Side-chain preferences at a nanobody interface with an acyl carrier protein

The nanobody covered a largely acidic helical surface of a Streptomyces acyl carrier protein, together with the target's N-terminal strand. Structures and outcomes alike were computed predictions, and none was measured experimentally.

Target: MSEITVTTGSQTLDKEELRLLVADILDLDPAEVTDEAHFVDDLDVDSLMALEIAVRLEREYEVKLAEPELASVTSLQSTHALLQDKLQEKA

Starting nanobody: QVQLQESGGGLVQAGDSLRLSCAASGRTSSISTMGWFRQAPGKEREFVAGIKRFLGTTHYADFVKGRFTISRDNVKNTVYLQMNSLKPEDTAVYYCAAEAFDLSRGGGGLYDYWGQGTQVTVSS

Co-folded model of the target and the binder:
């Protein structure tokens, strides 16, 4: 059995990757997910979609999002800022 | 729903370098991890290197010993395997593989998509 050596990679969050991830969950073109578009008000995100976003973020970025933090998951820009803070806390 | 296309394999001499490429297409935003495996004749397929798409974390099999480097180009949905200081024992078919996020399965675990492989032959 080969041993696997794990090297810690960059913790810097790529906003364009996050845009693609959100657009995929919402079944939208990435161009529609603008930095300031409000998920609920502008992009018609419902509660199932919001849960799906949160679950995917926790999985892909290996973070936990408490209920107060989920209040910041309202646009690409606010989500990016939240995740940057969470990733820096883990570092 | 994800297609993987490898390129860059070939015949080289011991000590040479090669760079393998793997381009992903289709529903690529579902991809969580991409990686490389290899299989020599008569041997089991073995992990070589992997990279997490969003965190960028890399991991390598011990036999790599710093000779190979995995990297990604987010714009092109492409991962690369830079193989330096190649040895005859690196001769194998190299496969690109991808793990996709799947909410219905409780999130990942196994590589779901595989390329057709590219032959790397290292002569002494």
């Amino acid at each position: 059995m080969s041993e696997i050596t794990v090297t810690t990679g960059s913790q810097t969050l790529d906003k364009e990757e996050l845009r693609l991830l959100v657009a995929d969950i919402l079944d939208l073109d990435p161009a529609e997910v603008t930095d300031e578009a409000h998920f609920v008000d502008d992009l018609d995100v419902d509660s199932l979609m919001a849960l799906e976003i949160a679950v995917r973020l926790e999985r892909e970025y290996e973070v936990k999002l408490a209920e107060p933090e989920l209040a910041s998951v309202t646009s690409l820009q606010s989500t990016h800022a939240l995740l940057q803070d969470k990733l820096q806390e883990k570092a | 729903q994800v297609q993987l296309q490898e390129s860059g394999g070939g015949l080289v001499q011991a000590g040479d370098s090669l760079r393998l490429s793997c381009a992903a297409s289709g529903r690529t935003s579902s991809i969580s991890t991409m990686g490389w495996f290899r299989q020599a004749p008569g041997k089991e397929r073995e992990f070589v290197a992997g990279i997490k798409r969003f965190l960028g974390t890399t991991h390598y099999a011990d036999f790599v010993k710093g000779r190979f480097t995995i990297s990604r180009d987010n714009v092109k949905n492409t991962v690369y395997l830079q193989m330096n200081s190649l040895k005859p024992e690196d001769t194998a078919v190299y496969y690109c593989a991808a793990e996709a996020f799947d909410l219905s399965r409780g999130g990942g675990g196994l590589y779901d998509y595989w390329g057709q492989g590219t032959q790397v032959t290292v002569s002494s």

Numbering is sequential along each chain, not by an antibody scheme. Initially, CDR1 lay near target D24, CDR2 reached a patch around L21 and Y61, and CDR3 followed the helix bearing E52 to R59. Each variant was compared with the parent sequence, the best design at that point. Substituted residues belong to the binder, and the residues they contact belong to the target.

1. F54I+L55T+T57S altered CDR2, where F54 packed against target E17, L21, E60 and Y61, L55 against Y61, E62 and L87, and T57 grazed the N-terminal segment. The variant was a poorer predicted binder. The pose shifted, and although T55 and S57 hydrogen-bonded to E62, binder K52 lost its salt bridge there. I54 no longer reached E17 or L21, suggesting too little bulk.

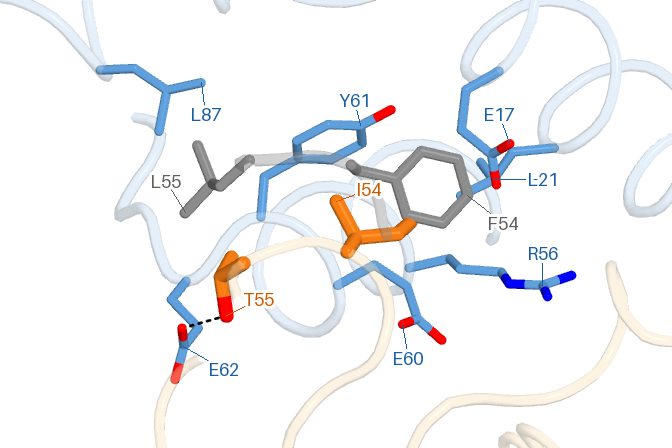
L55T and F54I near target L21, Y61 and E62, with old side chains gray, new ones orange and target residues blue. In every panel, a dashed line is a polar contact in that particular model; the discussion ignores those that don't recur across predictions.

2. T57S+F101I+G107R changed the peripheral T57 and two CDR3 residues: F101, resting on target R56 and R59, and G107, skimming R59. The combination was predicted to be strongly deleterious. No reliable pose emerged, leaving the cause unresolved.

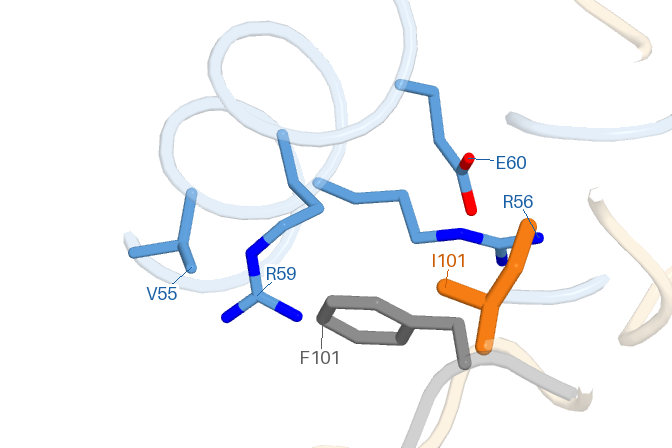
F101I overlaid on the parent pose, near target R56 and R59.

3. S30N+F54W+F101V replaced both contacting phenylalanines and a CDR1 serine at the edge of target D24 and R56. It was predicted to be neutral. N30 hydrogen-bonded to R56, and W54 covered L20, L21, E60 and Y61. These contacts may have offset V101 losing R56 and binder R27 and R53 losing their salt bridges.

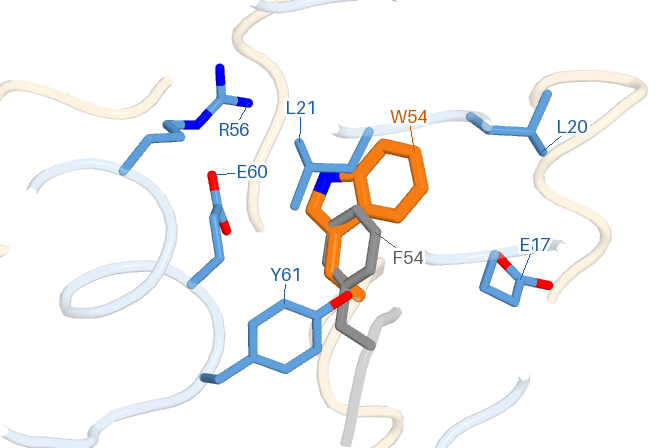
F54W near target L20, L21 and Y61.

4. F54H+T57I+T58F changed F54 on the L21/Y61 patch, the lightly engaged T57, and T58, whose backbone paired with target T7. This was a much poorer predicted binder, with no dependable pose. Histidine may be too polar for the patch, but it was not tested alone.

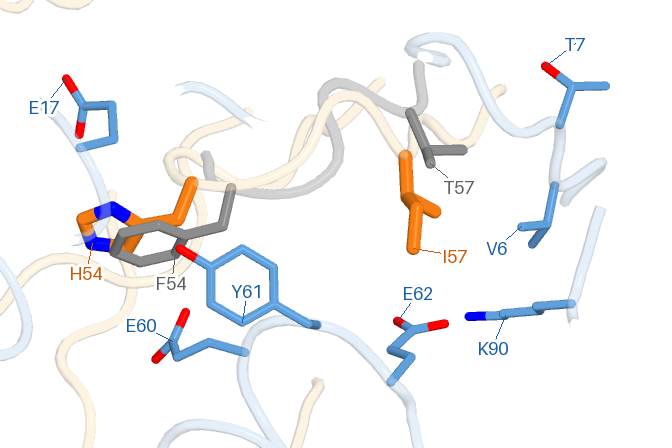
F54H and T57I near target V6, T7 and Y61.

5. L103F enlarged a CDR3 residue lying against target E52 and V55. The substitution was predicted to be beneficial. The ring kept both contacts and reached L48 and L51, probably burying more hydrophobic surface. This variant became the parent sequence.

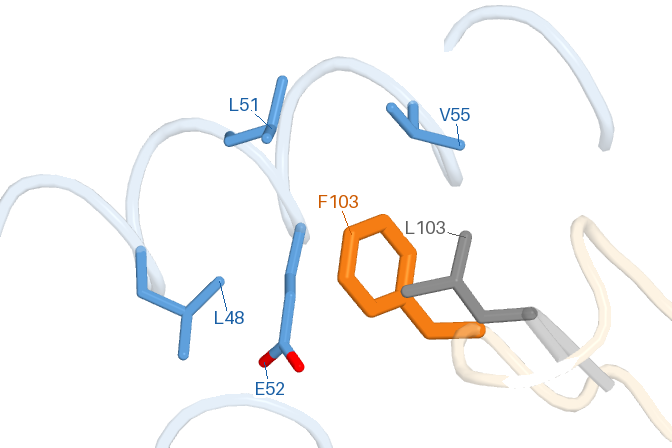
L103F near target L48, L51, E52 and V55.

6. In S32H+R53H+L55N, the original residues supplied a hydrogen bond to target E60, a salt bridge to E17 and packing on Y61 and E62, respectively. The set was predicted to be very harmful. No pose could be assigned with confidence, so any of these interactions might have mattered.

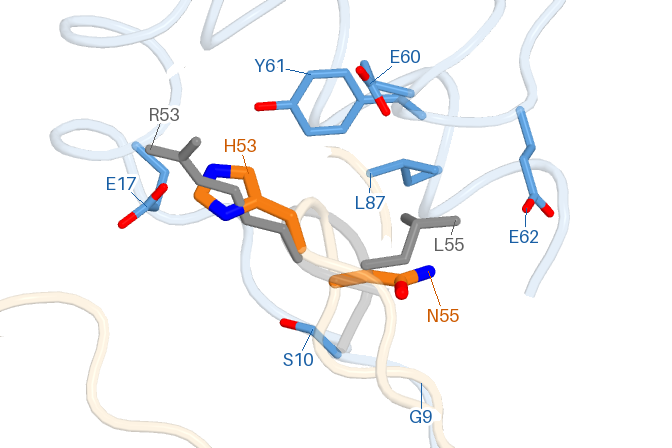
L55N and R53H overlaid on the parent pose, near target E17, Y61 and E62.

7. S32Y+R53L+F101Y again replaced the partners of target E60 and E17, and added a hydroxyl to the ring on R56 and R59. A much poorer predicted binder resulted, again without a settled pose. The changes at 32 and 53, shared with variant 6, were plausible causes.

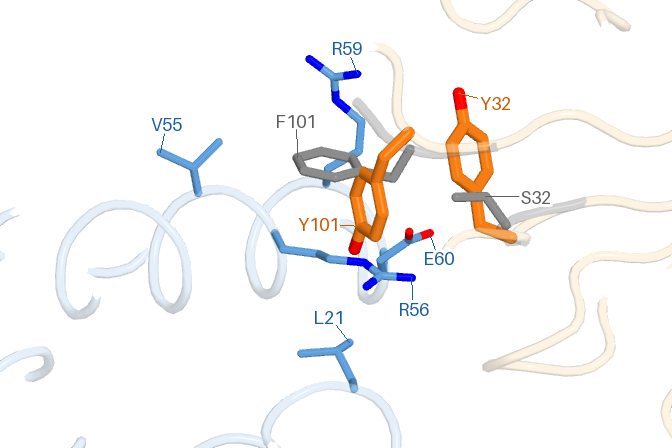
F101Y and S32Y overlaid on the parent pose, near target R56, R59 and E60.

8. S29G+S30K+F103W changed S29, hydrogen-bonded to target D24 and R56, its marginal neighbour S30, and F103 on the L48 to V55 surface. Together they were predicted to be harmless. G29 and K30 each bonded to R56 through their backbones. W103 gave up the hydrophobic partners but hydrogen-bonded to E52, perhaps an even exchange.

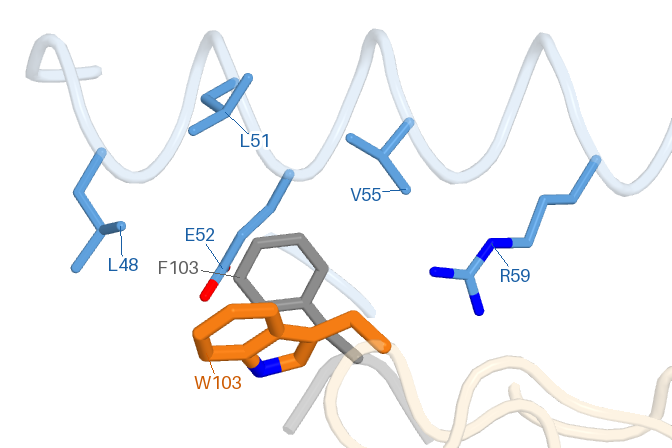
F103W near target L51, E52 and V55.

9. S30R+F54I+T57I involved S30 beside target D24, F54 on its patch, and T57, now resting on T7. The prediction was strongly deleterious. R30 formed a salt bridge with D24 and I57 contacted V6, but I54 again lost E17 and L21. As in variant 1, new contacts apparently could not replace the ring.

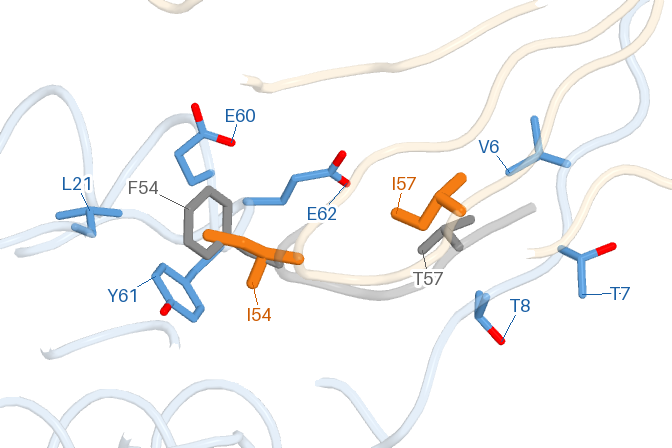
F54I and T57I near target V6, L21 and Y61.

10. T58P+F101G+G106D replaced T58, now only brushing target V6 and T8, F101 on the two arginines, and G106, whose backbone bonded to R59. The variant was a far poorer predicted binder, and its placement was uncertain. Proline could have disturbed strand pairing, while glycine offered no side chain for packing.

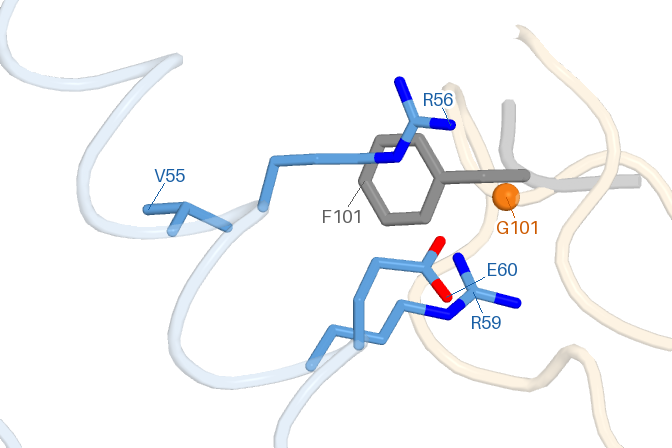
F101G near target R56 and R59.

11. L55I moved the branch point of a side chain packed against target Y61 and E62. This alone was predicted to be deleterious. I55 retained both partners, although binder F103 lost L48. The local contacts did not explain the result; branching near the backbone may have suited the loop less well.

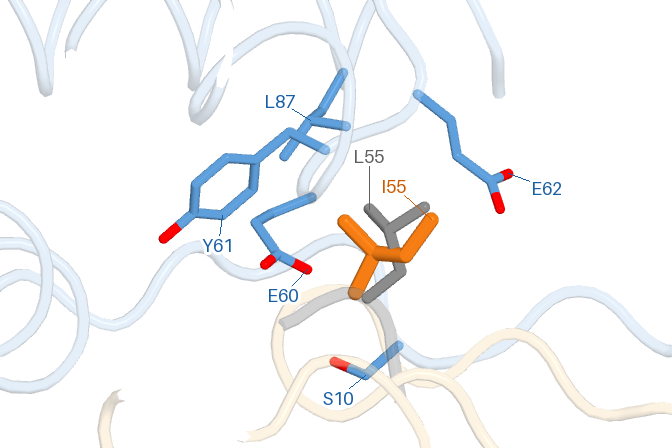
L55I near target Y61, E62 and L87.

12. S32Y+R53A+F54I replaced the hydrogen-bond partner of target E60, the salt-bridge partner of E17 and the ring on L21 and Y61. It was predicted to be highly harmful and yielded no credible pose. All three positions had featured in earlier setbacks, so blame could not be apportioned.

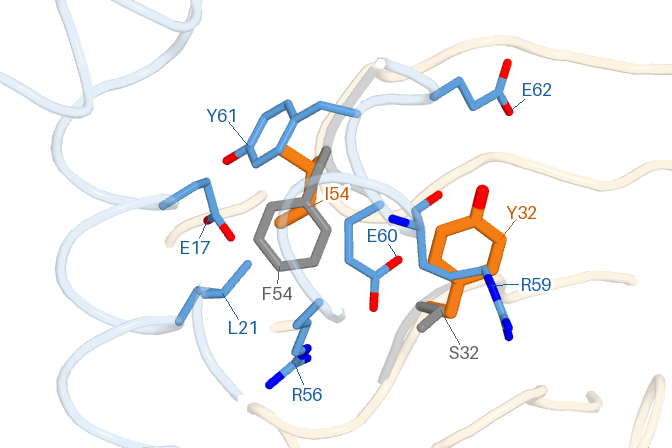
F54I and S32Y overlaid on the parent pose, near target L21, E60 and Y61.

13. F101L+G106L+G108K concerned CDR3 residues around target R59: F101 packed on it, G106 bonded to it through the backbone, and G108 grazed it. This variant was a much poorer predicted binder. With no trustworthy pose, an altered loop conformation was only a conjecture.

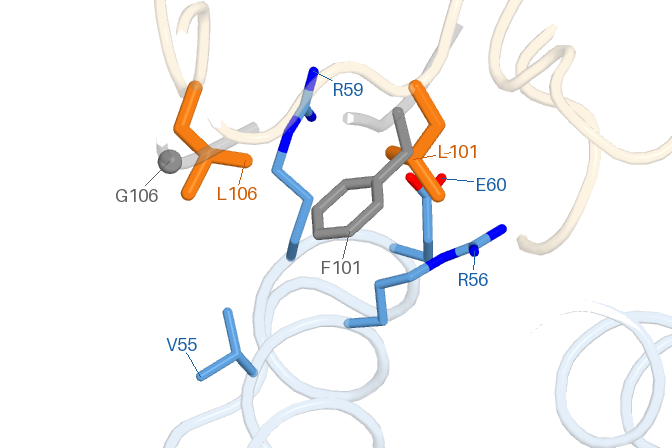
F101L and G106L near target R56 and R59.

14. S30R+F101Y+G107N changed F101 on target R56 and R59, and two residues in slight contact, S30 with D24 and R56 and G107 with R59. The result was a better predicted binder. R30 formed a salt bridge with D24 and Y101 extended to E60, while N107 remained peripheral and binder F103 lost L48 and L51. Either new contact could have helped, implying that variants 7 and 9 suffered from their other substitutions. All three changes entered the parent sequence.

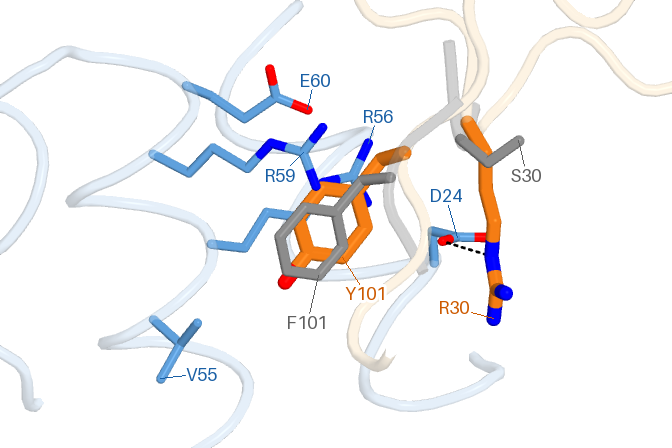
F101Y and S30R near target D24, R56, R59 and E60.

15. K52H+G106Q+N107D replaced the CDR2 lysine paired with target E62 and two residues now skirting R59. These changes were predicted to be strongly deleterious. H52 bonded to the E60 backbone instead, D107 made no steady contact, and binder F103 lost E52. Losing the salt bridge while adding negative charge probably suited this acidic target badly.

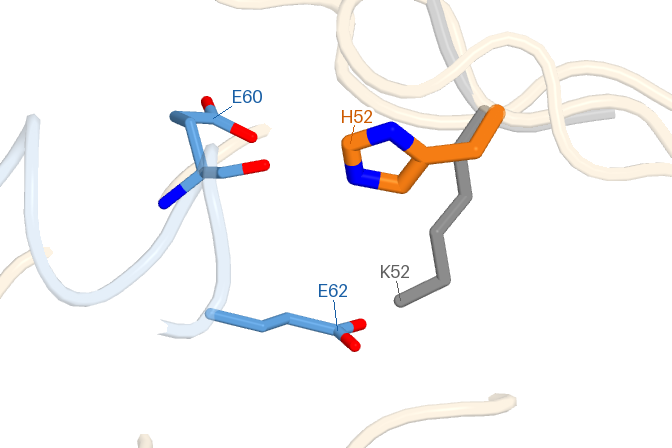
K52H near target E60 and E62.

16. S29H+R30Y+N107D altered both CDR1 partners of target D24, along with N107 near R59. The variant was a far poorer predicted binder. H29 kept its packing and its backbone bond to R56, but Y30 scarcely met the target and D107 stayed marginal. The lost salt bridge was a likely contributor.

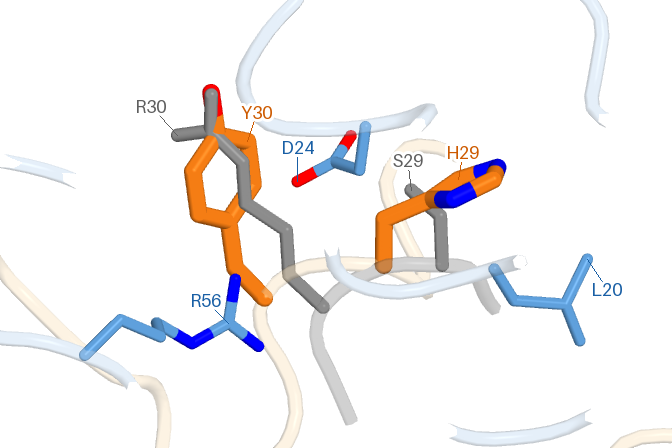
S29H and R30Y near target D24 and R56.

17. R30K+R53P+G106P replaced the arginines paired with target D24 and E17, and the glycine bordering R59. The trio was predicted to be very harmful. K30 did not reproduce the salt bridge, P53 had no persistent contact, and P106 stayed peripheral. Losing both ion pairs, perhaps with proline distorting the loops, could account for this.

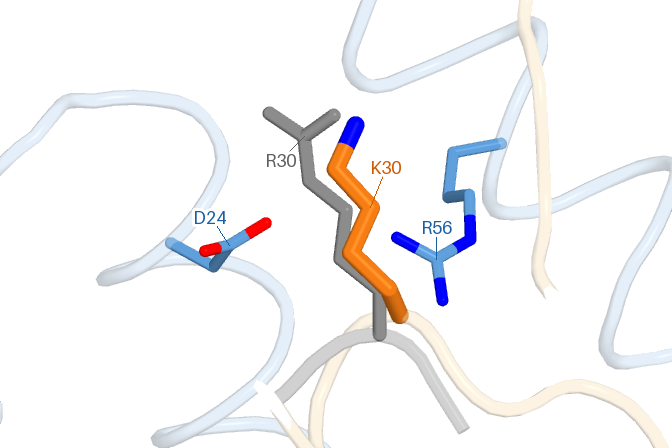
R30K near target D24 and R56.

18. S29N+R30Y+T57V changed the two residues engaging target D24, and T57, now against T8. It was a much poorer predicted binder and lacked a well-defined pose. Sharing R30Y with variant 16 pointed again to the arginine, without isolating it.

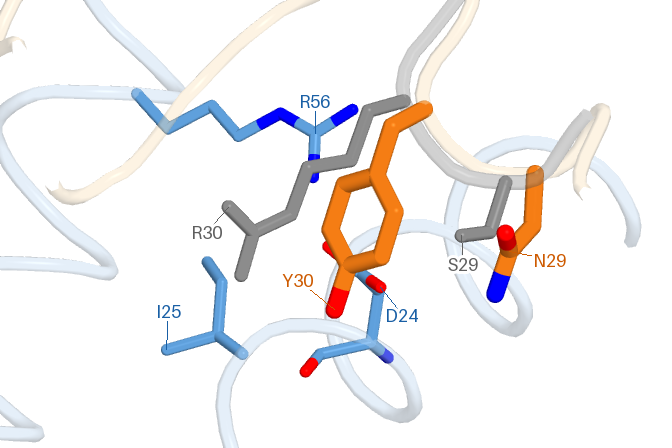
S29N and R30Y overlaid on the parent pose, near target D24 and R56.

19. S29E+H59Q+G106R replaced S29, bonded to target D24 and R56, H59 in CDR2, grazing I4 and T5, and G106 beside R59. The combination was predicted to be beneficial and was carried forward. Q59 packed on I4 and V6, possibly securing the strand. E29 lost the hydrogen bond to D24, and R106 lay near the like-charged R59, so the contacts explained the gain only partly.

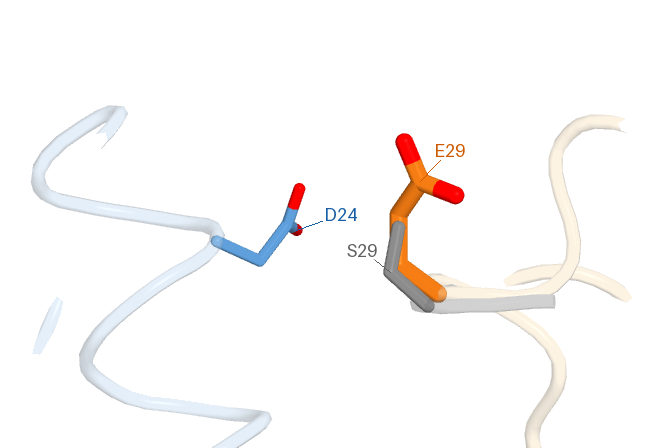
S29E near target D24.

Variant 19 was the best design overall, a far better predicted binder than the start, with a confidently modelled interface. It carried S29E+S30R+H59Q+F101Y+L103F+G106R+G107N.

Final nanobody: QVQLQESGGGLVQAGDSLRLSCAASGRTERISTMGWFRQAPGKEREFVAGIKRFLGTTQYADFVKGRFTISRDNVKNTVYLQMNSLKPEDTAVYYCAAEAYDFSRRNGGLYDYWGQGTQVTVSS

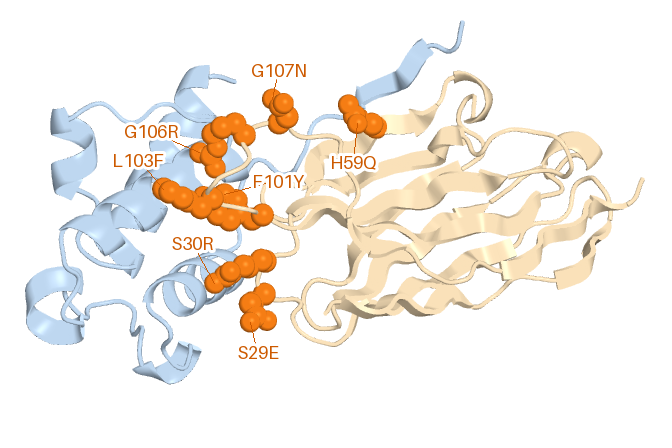
The final complex, with the target pale blue, the binder pale orange and side chains differing from the start as orange spheres.

The predictions favored a binder that met the target's acidic residues with complementary side chains: R30 for D24, R53 and framework R72 for E17, K52 for E62, and the small S32 for E60. They favored a large aromatic at binder position 54 over target L21 and Y61, leucine at 55, tyrosine at 101 across R56 and R59, and phenylalanine at 103 against V55. Backbone bonds from binder positions 58, 60 and 62 held the target's N-terminal strand.

The changes to avoid were isoleucine at 54 or 55, bulky residues at 32, aspartate at 107, and loss of R30, K52 or R53. Only the preferences at 55 and 103 were isolated by single substitutions; the rest were inferred from combinations.